# Reading an interface: a two-helix minibinder on YlqD

The target is YlqD, a protein from Bacillaceae; the sequence shown may be one domain of it.

Target sequence: MPLVRRDEMKFIKKYEVKQILTENSKRLLEESIGQEKRTVLKEIEQLEFERRRLQKQRPDRKEWINKRFESELNNREEKLSYIEFRLTQLQQLPIGSEIAEGEVEAIHEADAGDRWDDLHKKGKILIKDGIIQSIL

The site runs along one long helix, from K67 to Q92, then through the loop L93 to I95 and into the strand that begins at G96. K18, on another strand, lies close by. The helix offers acids (E70, E77, E78, E84), two aromatic residues (Y82, F85) and polar side chains such as Q89 and Q92. The loop adds greasy L93 and P94.

The binder is a 69-residue minibinder with two helices that both lie against this surface. Helix 1 carries arginines toward the acids, and helix 2 sets F43 near Q89, Q92 and L93.

Starting binder: MSREERRLLRFIRLMAKMLDELAEIVEQMRENKGFSDAQVRKFVVNSLAAMFKQEERFFRRFFRRRRRR

This is the structural model for those sequences.
Amino acid sequence: MPLVRRDEMKFIKKYEVKQILTENSKRLLEESIGQEKRTVLKEIEQLEFERRRLQKQRPDRKEWINKRFESELNNREEKLSYIEFRLTQLQQLPIGSEIAEGEVEAIHEADAGDRWDDLHKKGKILIKDGIIQSIL
Amino acid sequence: MSREERRLLRFIRLMAKMLDELAEIVEQMRENKGFSDAQVRKFVVNSLAAMFKQEERFFRRFFRRRRRR
């Protein structure tokens, strides 16, 4: 009879990832979101410039040109609204707040006798300045 | 559905997303025993104010009332 370690069942366990807000991570996040804002503002500027240039080339198609650019501009305005909302929230969040960073999956081995909730319940990974603080 | 109606619906969905994220953060703040009720209320009020600022900006552009001055 082969004596082989057998048949631990392998399951996918999900972990939500949270970041503890520090003075350093808050500054880095504000810089990152601020750059996103500047990028979107540049895109709006470029779209408006191109629209006006095309309207001067084709004054007979002015309404058609406006409608064509309207969708792109609306998309950018929506992004800008969300970015500004997120910036305001971040600026007001106290140090020590937990910010969602996403979700990861891990292989979790379980056997008869283990608690079902340990497998079923979503885990939590807490990160602070790039270093894992805890894994539930 | 007209272009303007689609634009309005997309903005309504954006506001719903903002509210969902606000609620998530508030739940986390309340689960974290380091935050007082006053801190949570202040965060909620200021976050709603920020959302209403985006709403005002949207409707200003949507109805073009700023350009009549």
């Amino acid at each position: 009879m082969p004596l082989v370690r057998r048949d631990e069942m392998k399951f996918i366990k999900k972990y939500e990832v949270k970041q503890i807000l520090t003075e350093n991570s808050k500054r880095l996040l504000e810089e990152s979101i601020g750059q996103e804002k500047r990028t979107v503002l540049k895109e709006i500027e470029q779209l408006e410039f191109e629209r006006r240039r095309l309207q001067k080339q084709r004054p007979d198609r002015k309404e058609w040109i406006n409608k064509r650019f309207e969708s792109e501009l609306n998309n950018r305005e929506e992004k800008l609204s969300y970015i500004e909302f997120r910036l305001t929230q971040l600026q007001q969040l106290p140090i020590g707040s937990e910010i969602a960073e996403g979700e990861v999956e891990a292989i979790h081995e379980a056997d008869a006798g283990d608690r079902w909730d340990d497998l079923h319940k979503k885990g939590k990974i807490l990160i602070k300045d790039g270093i894992i603080q805890s894994i539930l | 559905m007209s272009r303007e109606e689609r634009r309005l619906l997309r903005f309504i969905r954006l506001m719903a997303k903002m509210l969902d994220e606000l609620a998530e953060i508030v739940e986390q703040m309340r689960e974290n025993k380091g935050f007082s009720d006053a801190q949570v209320r202040k965060f909620v009020v200021n976050s709603l104010a920020a959302m209403f600022k985006q709403e005002e900006r949207f409707f200003r552009r949507f109805f073009r009332r700023r350009r009549r001055r």

Structures and binding changes alike are computed predictions, and no measurement has confirmed them. Each variant is compared with the incumbent, the best design so far.

## 1. Position 17

Q: K17 sits in the middle of binder helix 1, lying against the target's Y82. Give me a call on K to P at position 17: keep, cut, or indifferent?

A: Cut; predicted binding worsens by a large margin, and the starting design stays the incumbent. The model finds no dependable placement for P17. A likely reason is that proline cannot make the usual backbone hydrogen bond inside a helix, so it disturbs the helix that carries much of the interface.

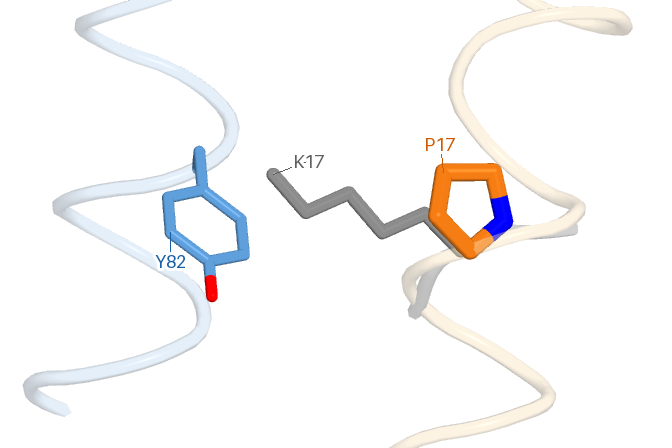
Close-up of K to P at position 17 near the target's Y82, with the old side chain gray, the new one orange and the target's residues blue. Dashes in these pictures mark polar contacts in a single prediction; a bond that most other predictions lack is treated as absent in the text.

## 2. Position 43

Q: F43, on binder helix 2, rests on the target's Q89, Q92 and L93. Does F to Y at position 43 weaken or strengthen predicted binding to the target?

A: It weakens it, plainly, so F43 stays. Y43 keeps all three neighbors and even adds a hydrogen bond to Q89. The contacts therefore don't explain the loss. One possibility is that the added hydroxyl is costly to bury beside L93.

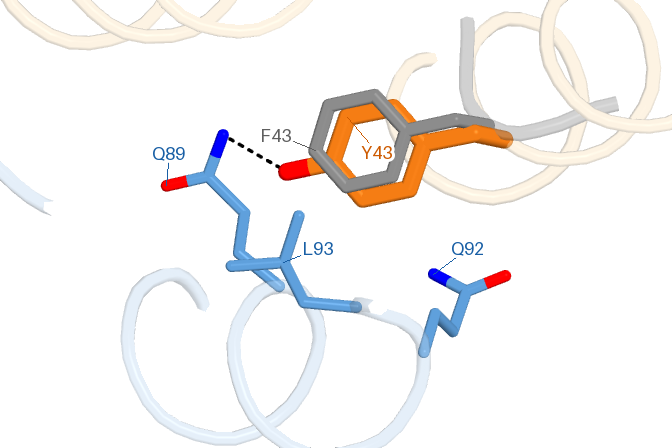
Close-up of F to Y at position 43, with the target's Q89, Q92 and L93.

## 3. Positions 15, 25 and 50

Q: Three mutations arrive together: M to K at position 15, I to Q at position 25, and A to H at position 50. M15 has no steady target contact, I25 only grazes Q89 and L93, and A50 sits against T88. Where does this variant stand relative to the incumbent in predicted binding?

A: Ahead of it, so all three mutations carry forward in a new incumbent. The side chain of Q25 now hydrogen-bonds to the backbone of the target's E98 and rests on L93. H50 covers E84, F85 and T88, while K15 still touches nothing steadily. Elsewhere, Q54 moves its hydrogen bond from the side chain of S81 to its backbone, and R61 loses its packing against E77. The larger reach of Q25 and H50 may help, but the trial cannot divide the credit.

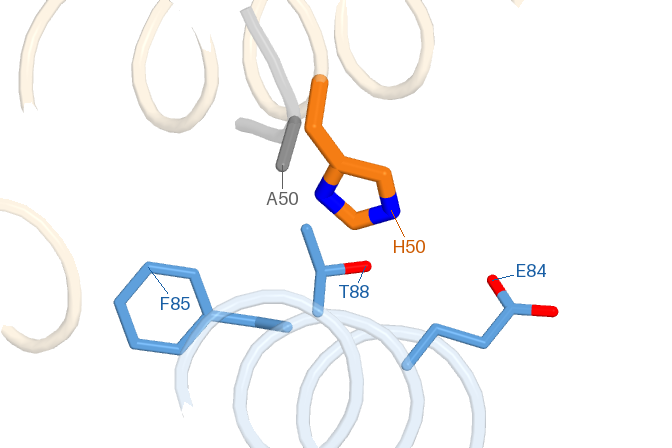
Close-up of A to H at position 50, with the target's E84, F85 and T88.

## 4. Positions 18, 37 and 43

Q: Now M to Q at position 18, D to P at position 37, and F to Y at position 43. M18 nestles against the target's S81, Y82 and F85; D37 has no steady contact; F43 covers Q89, Q92 and L93. Does this combination make the binder stickier to the target?

A: No, it is predicted to be far less sticky, and the incumbent is unchanged. Q18 keeps Y82 and F85 but loses S81, and nearby L14 loses E78. Y43 again gains a hydrogen bond to Q89, and P37 touches nothing steadily. Putting a polar side chain among aromatic residues may hurt at position 18, though the three mutations are not separated.

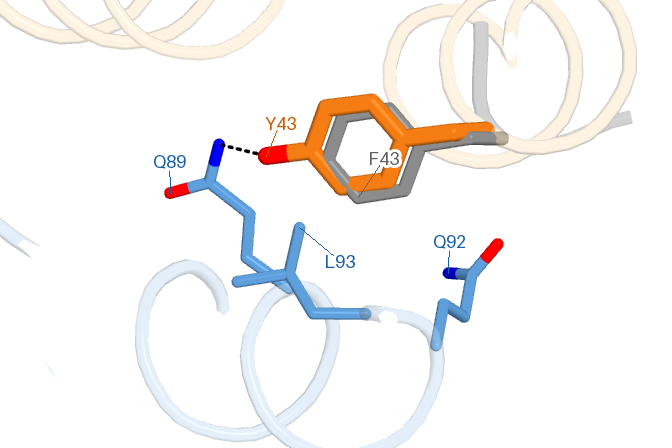
Close-up of F to Y at position 43 in this variant, with the target's Q89, Q92 and L93.

## 5. Positions 3, 43 and 64

Q: Near the start of helix 1, R3 lies along the target's K67 and forms a salt bridge with E70. F43 holds its place on Q89, Q92 and L93, and R64 has no steady contact. Give me a call on R to E at position 3, F to E at position 43 and R to K at position 64: keep, cut, or indifferent?

A: Cut; predicted binding worsens greatly. E3 loses its steady contacts, E43 merely skims its old neighbors, and Q25 drops its hydrogen bond to the backbone of E98. K64 changes no contact of its own. The likely trouble is charge: E3 cannot pair with acidic E70, and E43 brings a charge to a spot that held an aromatic ring. Their shares remain unknown.

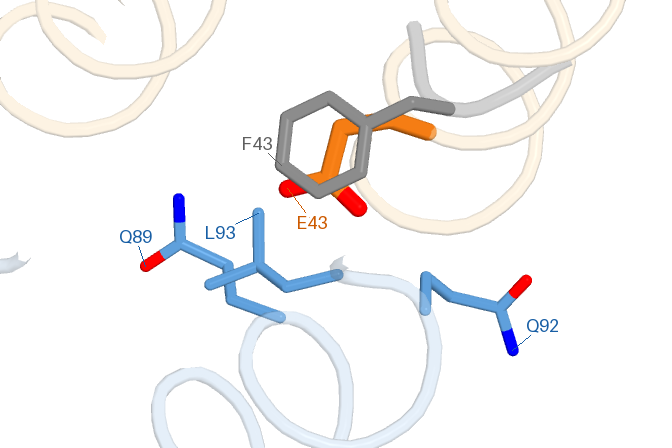
Close-up of F to E at position 43, with the target's Q89, Q92 and L93.

## 6. Positions 21, 22 and 47

Q: E21 hydrogen-bonds to the target's Y82 and lies against it, L22 just brushes Q89, and S47 on helix 2 hydrogen-bonds to Q89. Does the set E to L at position 21, L to Y at position 22 and S to A at position 47 weaken or strengthen predicted binding?

A: It weakens it severely, and the incumbent stands. None of the three new residues has a trustworthy modelled position, so there are no new contacts to read. Leucine and alanine cannot make the side-chain hydrogen bonds that E21 and S47 had, which may contribute, but no single mutation can be blamed.

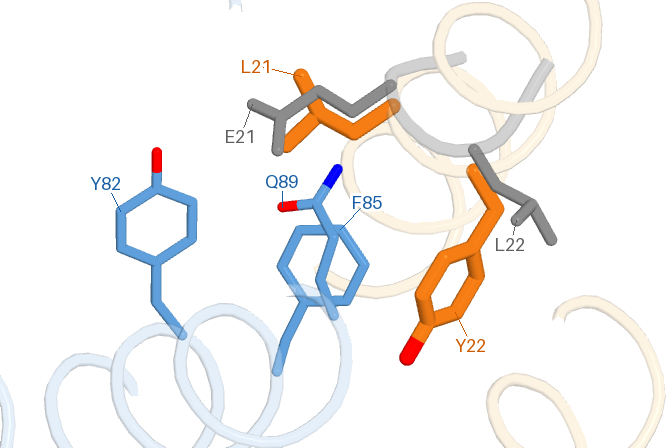
Close-up of E to L at position 21 and L to Y at position 22, with the target's Y82, F85 and Q89.

## 7. Position 28

Q: Toward the end of helix 1, Q28 hydrogen-bonds to the target's E98 and rests on it. Where does the variant with Q to T at position 28 stand relative to the incumbent in predicted binding?

A: About level with it, so Q28 is retained. T28 still lies against E98, but its hydrogen bond now goes to K18. One polar contact replaces another, which may be why little changes.

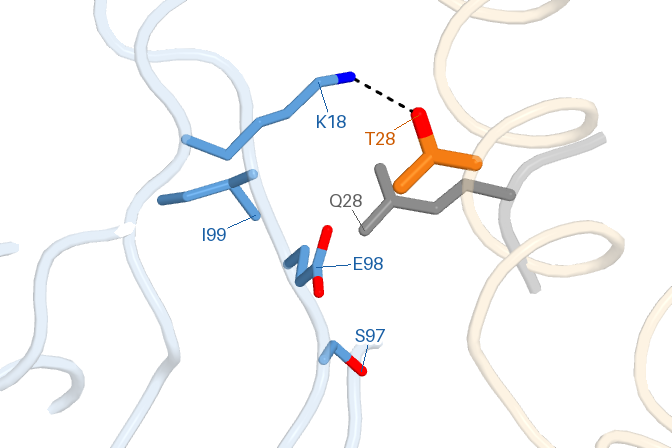
Close-up of Q to T at position 28, with the target's K18, S97, E98 and I99.

## 8. Position 35

Q: F35, in the loop between the binder's helices, covers the target's P94 and S97. Does F to L at position 35 make this binder stickier to the target?

A: No, it is predicted to be about equally sticky, and F35 stays. L35 keeps P94 and gives up S97. Leucine is smaller but still greasy, and that is probably enough to cover the proline.

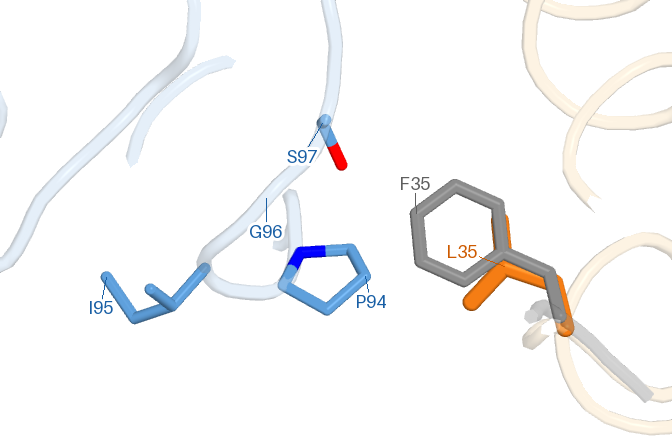
Close-up of F to L at position 35, with the target's P94, I95, G96 and S97.

## 9. Positions 10, 14 and 22

Q: R10 forms a salt bridge with the target's E78 and a hydrogen bond to N75. L14 sits on E78 and Y82, and L22 has only a glancing contact with Q89. Give me a call on R to M at position 10, L to Y at position 14 and L to E at position 22: keep, cut, or indifferent?

A: Cut; the predicted loss is large. M10 still rests on N75 and E78 but cannot form the salt bridge. Y14 reaches K79 as well as E78 and Y82, and E22 only grazes F85 and Q89. Losing the positive charge beside E78 is a plausible cost, but the other two mutations may matter too.

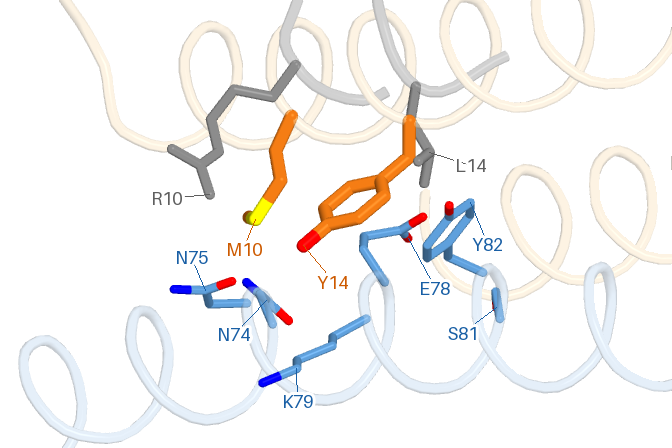
Close-up of R to M at position 10 and L to Y at position 14, with the target's N74, N75, E78, K79, S81 and Y82.

## 10. Position 64

Q: R64 lies in the binder's tail, with no steady target contact. Does R to L at position 64 weaken or strengthen predicted binding?

A: Neither; it holds about steady, and R64 remains. L64 makes no steady contact either, which fits a position that plays little part in the interface.

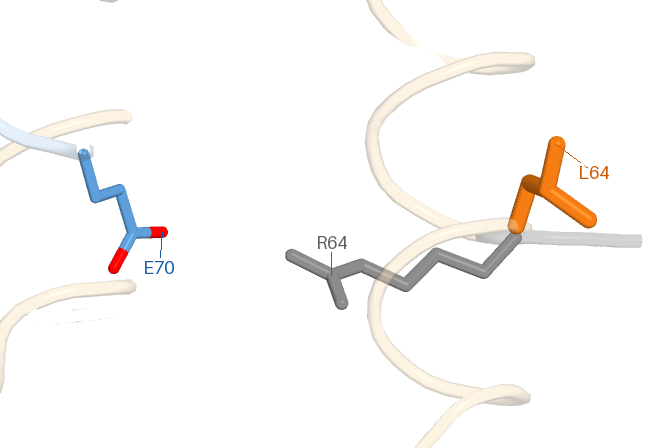
Close-up of R to L at position 64, with the target's E70.

## 11. Positions 10, 22 and 54

Q: Consider R to Q at position 10, L to E at position 22 and Q to E at position 54. R10 has its salt bridge with the target's E78 and its hydrogen bond to N75, L22 barely meets Q89, and the side chain of Q54 hydrogen-bonds to the backbone of S81. Where does this variant stand relative to the incumbent in predicted binding?

A: Far behind it, so nothing carries forward. Q10 still lies on E78, without the salt bridge. E54 sits close to the target's E84, and E22 does no more than graze F85 and Q89. E21 gains contact with F85, but that does not rescue the variant. Like charges at E54 and E84 should repel, a likely but unisolated part of the loss.

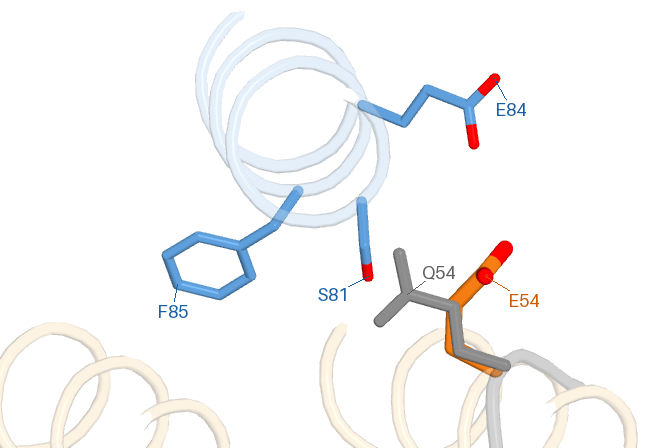
Close-up of Q to E at position 54, with the target's S81, E84 and F85.

## 12. Positions 14, 21 and 35

Q: L14 covers the target's E78 and Y82, E21 hydrogen-bonds to Y82, and F35 lies on P94 and S97. Does the combination of L to A at position 14, E to M at position 21 and F to Y at position 35 make the binder stickier?

A: No, it is predicted to be much less sticky, and the incumbent holds. The model places none of the three new side chains reliably. A14 is smaller than leucine and M21 cannot replace the glutamate's hydrogen bond, so support around Y82 may suffer, but the contacts cannot settle it.

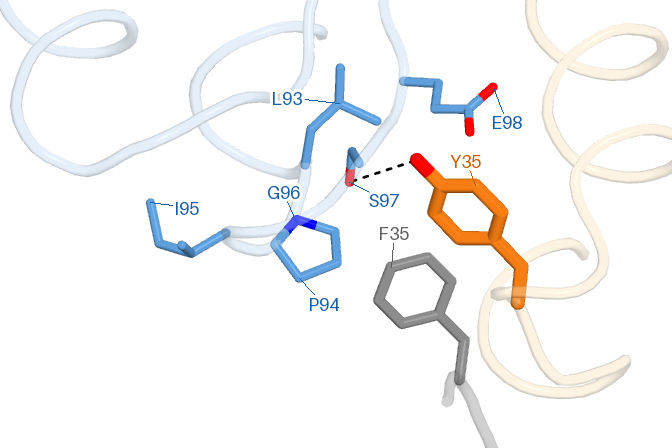
Close-up of F to Y at position 35, with the target's L93, P94, I95, G96, S97 and E98.

## 13. Position 47

Q: S47, on helix 2, hydrogen-bonds to the target's Q89. Give me a call on S to V at position 47, made alone: keep, cut, or indifferent?

A: Keep; predicted binding improves, and V47 joins K15, Q25 and H50 in the new incumbent. V47 gives up the hydrogen bond but spreads over F85, Q89 and Q92, while E21 also comes to rest on F85. The probable gain is a bulkier, nonpolar side chain beside an aromatic residue.

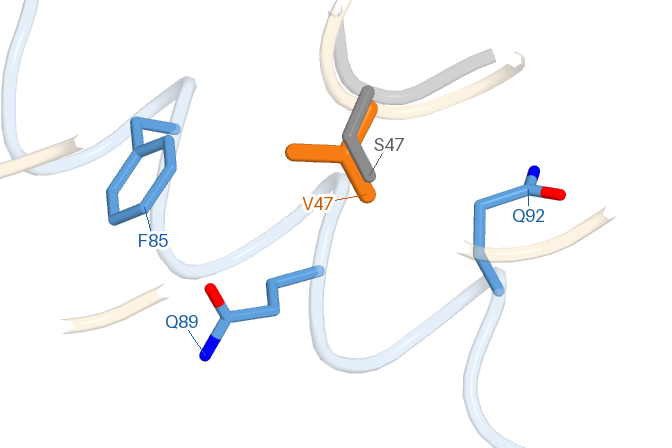
Close-up of S to V at position 47, with the target's F85, Q89 and Q92.

## 14. Position 51

Q: M51 reaches the target's F85 from helix 2. Does M to I at position 51 weaken or strengthen predicted binding?

A: Neither; it is about steady, and M51 stays. I51 also lies on F85. Around it, H50 gains F85 and Q54 gains S81, while V47 loses Q89. One greasy side chain replaces another, so a flat result is unsurprising.

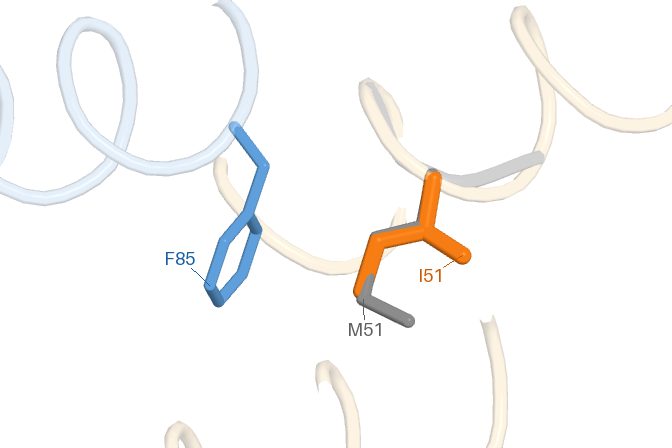
Close-up of M to I at position 51, with the target's F85.

## 15. Position 54

Q: The side chain of Q54 hydrogen-bonds to the backbone of the target's S81. Where does the variant with Q to H at position 54 stand relative to the incumbent in predicted binding?

A: Behind it, plainly, so Q54 is kept. H54 has no steady target contact, and H50 loses its packing against E84. R7 gains a salt bridge with E77, which evidently does not make up the difference. The lost hydrogen bond to S81 is the likeliest cause.

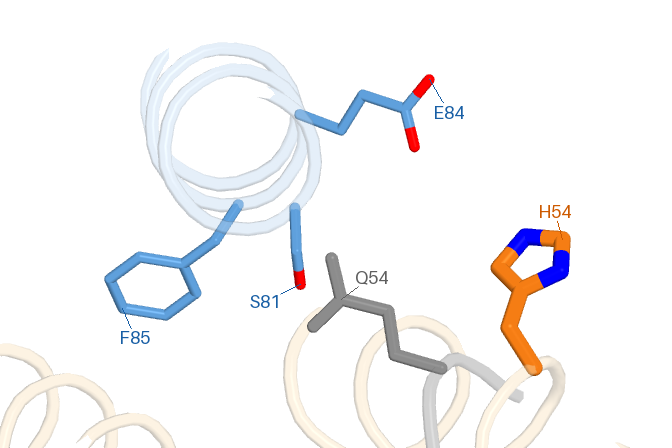
Close-up of Q to H at position 54, with the target's S81, E84 and F85.

## 16. Positions 37, 46 and 51

Q: D37 has no steady contact, N46 hydrogen-bonds to the target's Q92 and lies on it, and M51 covers F85. Does the set D to P at position 37, N to G at position 46 and M to I at position 51 make the binder stickier?

A: No, it is predicted to be about equally sticky, and the incumbent is unchanged. G46 only skims T88 and Q92, P37 stays clear of the target, and I51 keeps F85. H50 also gains F85, and Q54 gains S81. Those gains may offset the lost hydrogen bond, but the contacts do not prove it.

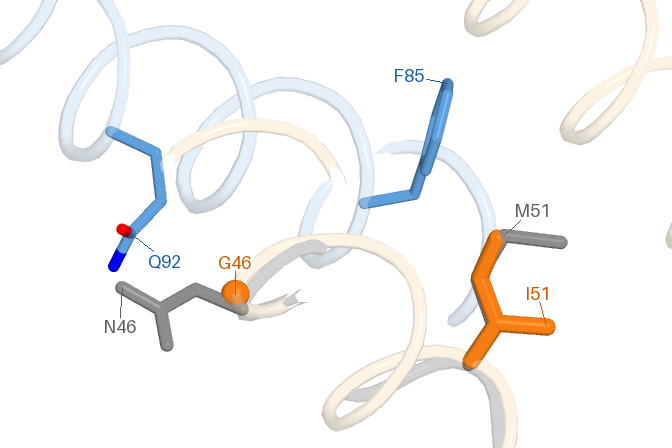
Close-up of N to G at position 46 and M to I at position 51, with the target's F85 and Q92.

## 17. Position 63

Q: F63, near the end of helix 2, has no steady target contact. Give me a call on F to R at position 63: keep, cut, or indifferent?

A: Indifferent; predicted binding is about flat, and F63 stays. R63 finds no steady partner on the target either, so even a change from aromatic to charged has little to act on here.

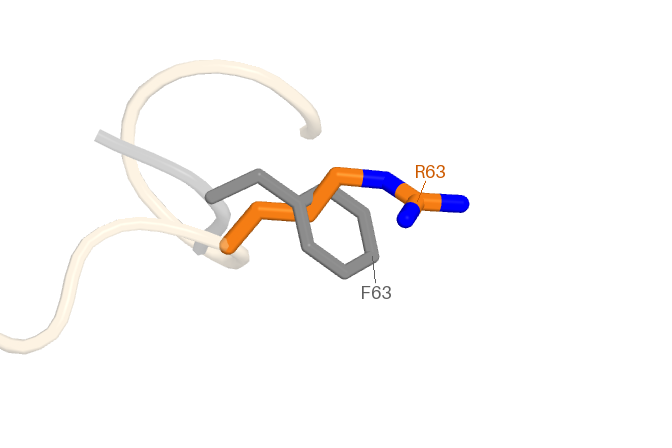
Close-up of F to R at position 63, where no target residue is close enough to be drawn.

## 18. Position 18

Q: M18 lies at the heart of helix 1's contact with the target's S81, Y82 and F85. Does M to W at position 18, made alone, weaken or strengthen predicted binding?

A: It weakens it greatly, so M18 stays. W18 touches the same three residues, but L14 and K17 both lose Y82, and E21 loses F85. Tryptophan is much bulkier than methionine and probably crowds out its neighbors.

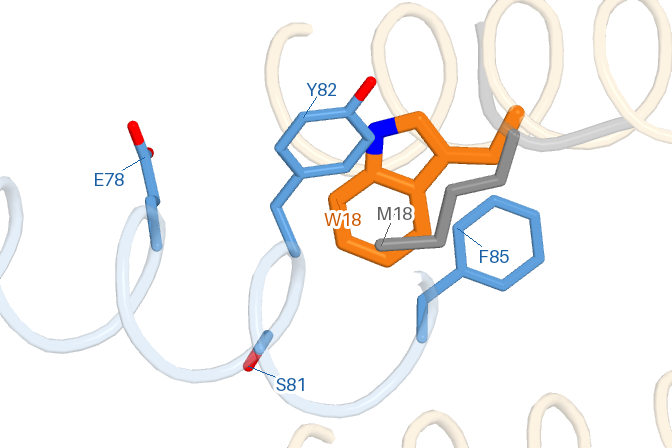
Close-up of M to W at position 18, with the target's E78, S81, Y82 and F85.

## 19. Positions 18, 50 and 65

Q: M18 still covers S81, Y82 and F85, H50 hydrogen-bonds to the target's T88 and rests on T88 and E84, and R65 has no steady contact. Where does a variant with M to Q at position 18, H to P at position 50 and R to E at position 65 stand relative to the incumbent in predicted binding?

A: Far behind it, and the incumbent stands. Q18 gains hydrogen bonds to S81 and keeps F85, but loses Y82. P50 barely meets T88, and E65 touches nothing steadily. Q54 gains a hydrogen bond to the side chain of S81, yet R10 no longer rests on E78, L14 loses Y82 and V47 loses Q89. Proline within helix 2 is a likely problem, as is the lost greasy contact at position 18; the trial does not separate them.

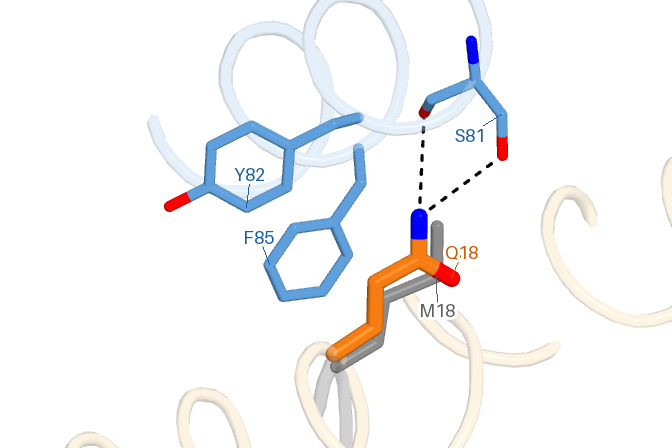
Close-up of M to Q at position 18, with the target's S81, Y82 and F85.

## The final design

The best design is the incumbent from trial 13. It differs from the start by M to K at position 15, I to Q at position 25, S to V at position 47 and A to H at position 50, and it is predicted to bind better than the start.

Final binder: MSREERRLLRFIRLKAKMLDELAEQVEQMRENKGFSDAQVRKFVVNVLAHMFKQEERFFRRFFRRRRRR

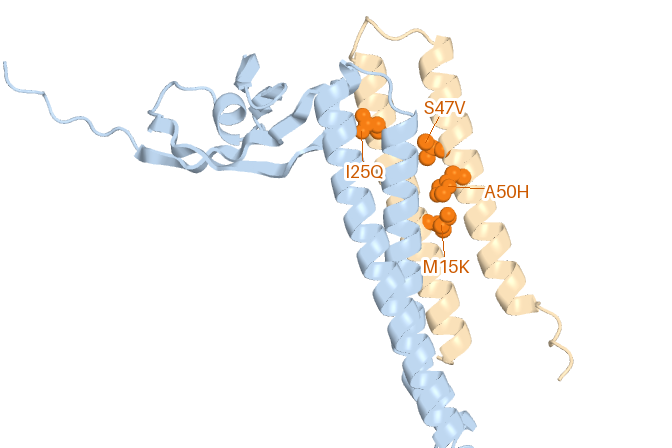
The whole final complex, with the target pale blue, the binder pale orange, and the side chains that differ from the start shown as orange spheres.

## What this target wants from a binder

The predictions favor a greasy center around the target's Y82 and F85. Methionine suits position 18: tryptophan alone costs a great deal, and glutamine appears only in losing combinations. Valine at position 47 is the clearest single gain, while position 51 accepts methionine or isoleucine. Position 43 favors phenylalanine, since tyrosine alone is worse and glutamate falls within a losing set.

Around that center, the predictions favor side chains matched to their partners. Glutamine at position 54 suits the backbone of S81, and histidine there is worse. Arginines at positions 3 and 10 pair with E70 and E78; every variant that replaces one loses, though always alongside other mutations. L14 and E21 both serve Y82, with the same caveat. Q25 and H50 arrive in a winning set, so their separate value is unknown.

Some places are forgiving. Position 28 accepts threonine, position 35 accepts leucine, and positions 63 and 64, away from the target, hardly respond. N46 can become glycine within a set that stays level.

What to avoid, on these predictions, is proline in the middle of helix 1, and probably at position 50 too. Excess bulk at position 18 is also costly, and acidic side chains facing the target's own glutamates look risky. An added hydrogen bond is no guarantee of a gain: Y43 makes one and still falls behind.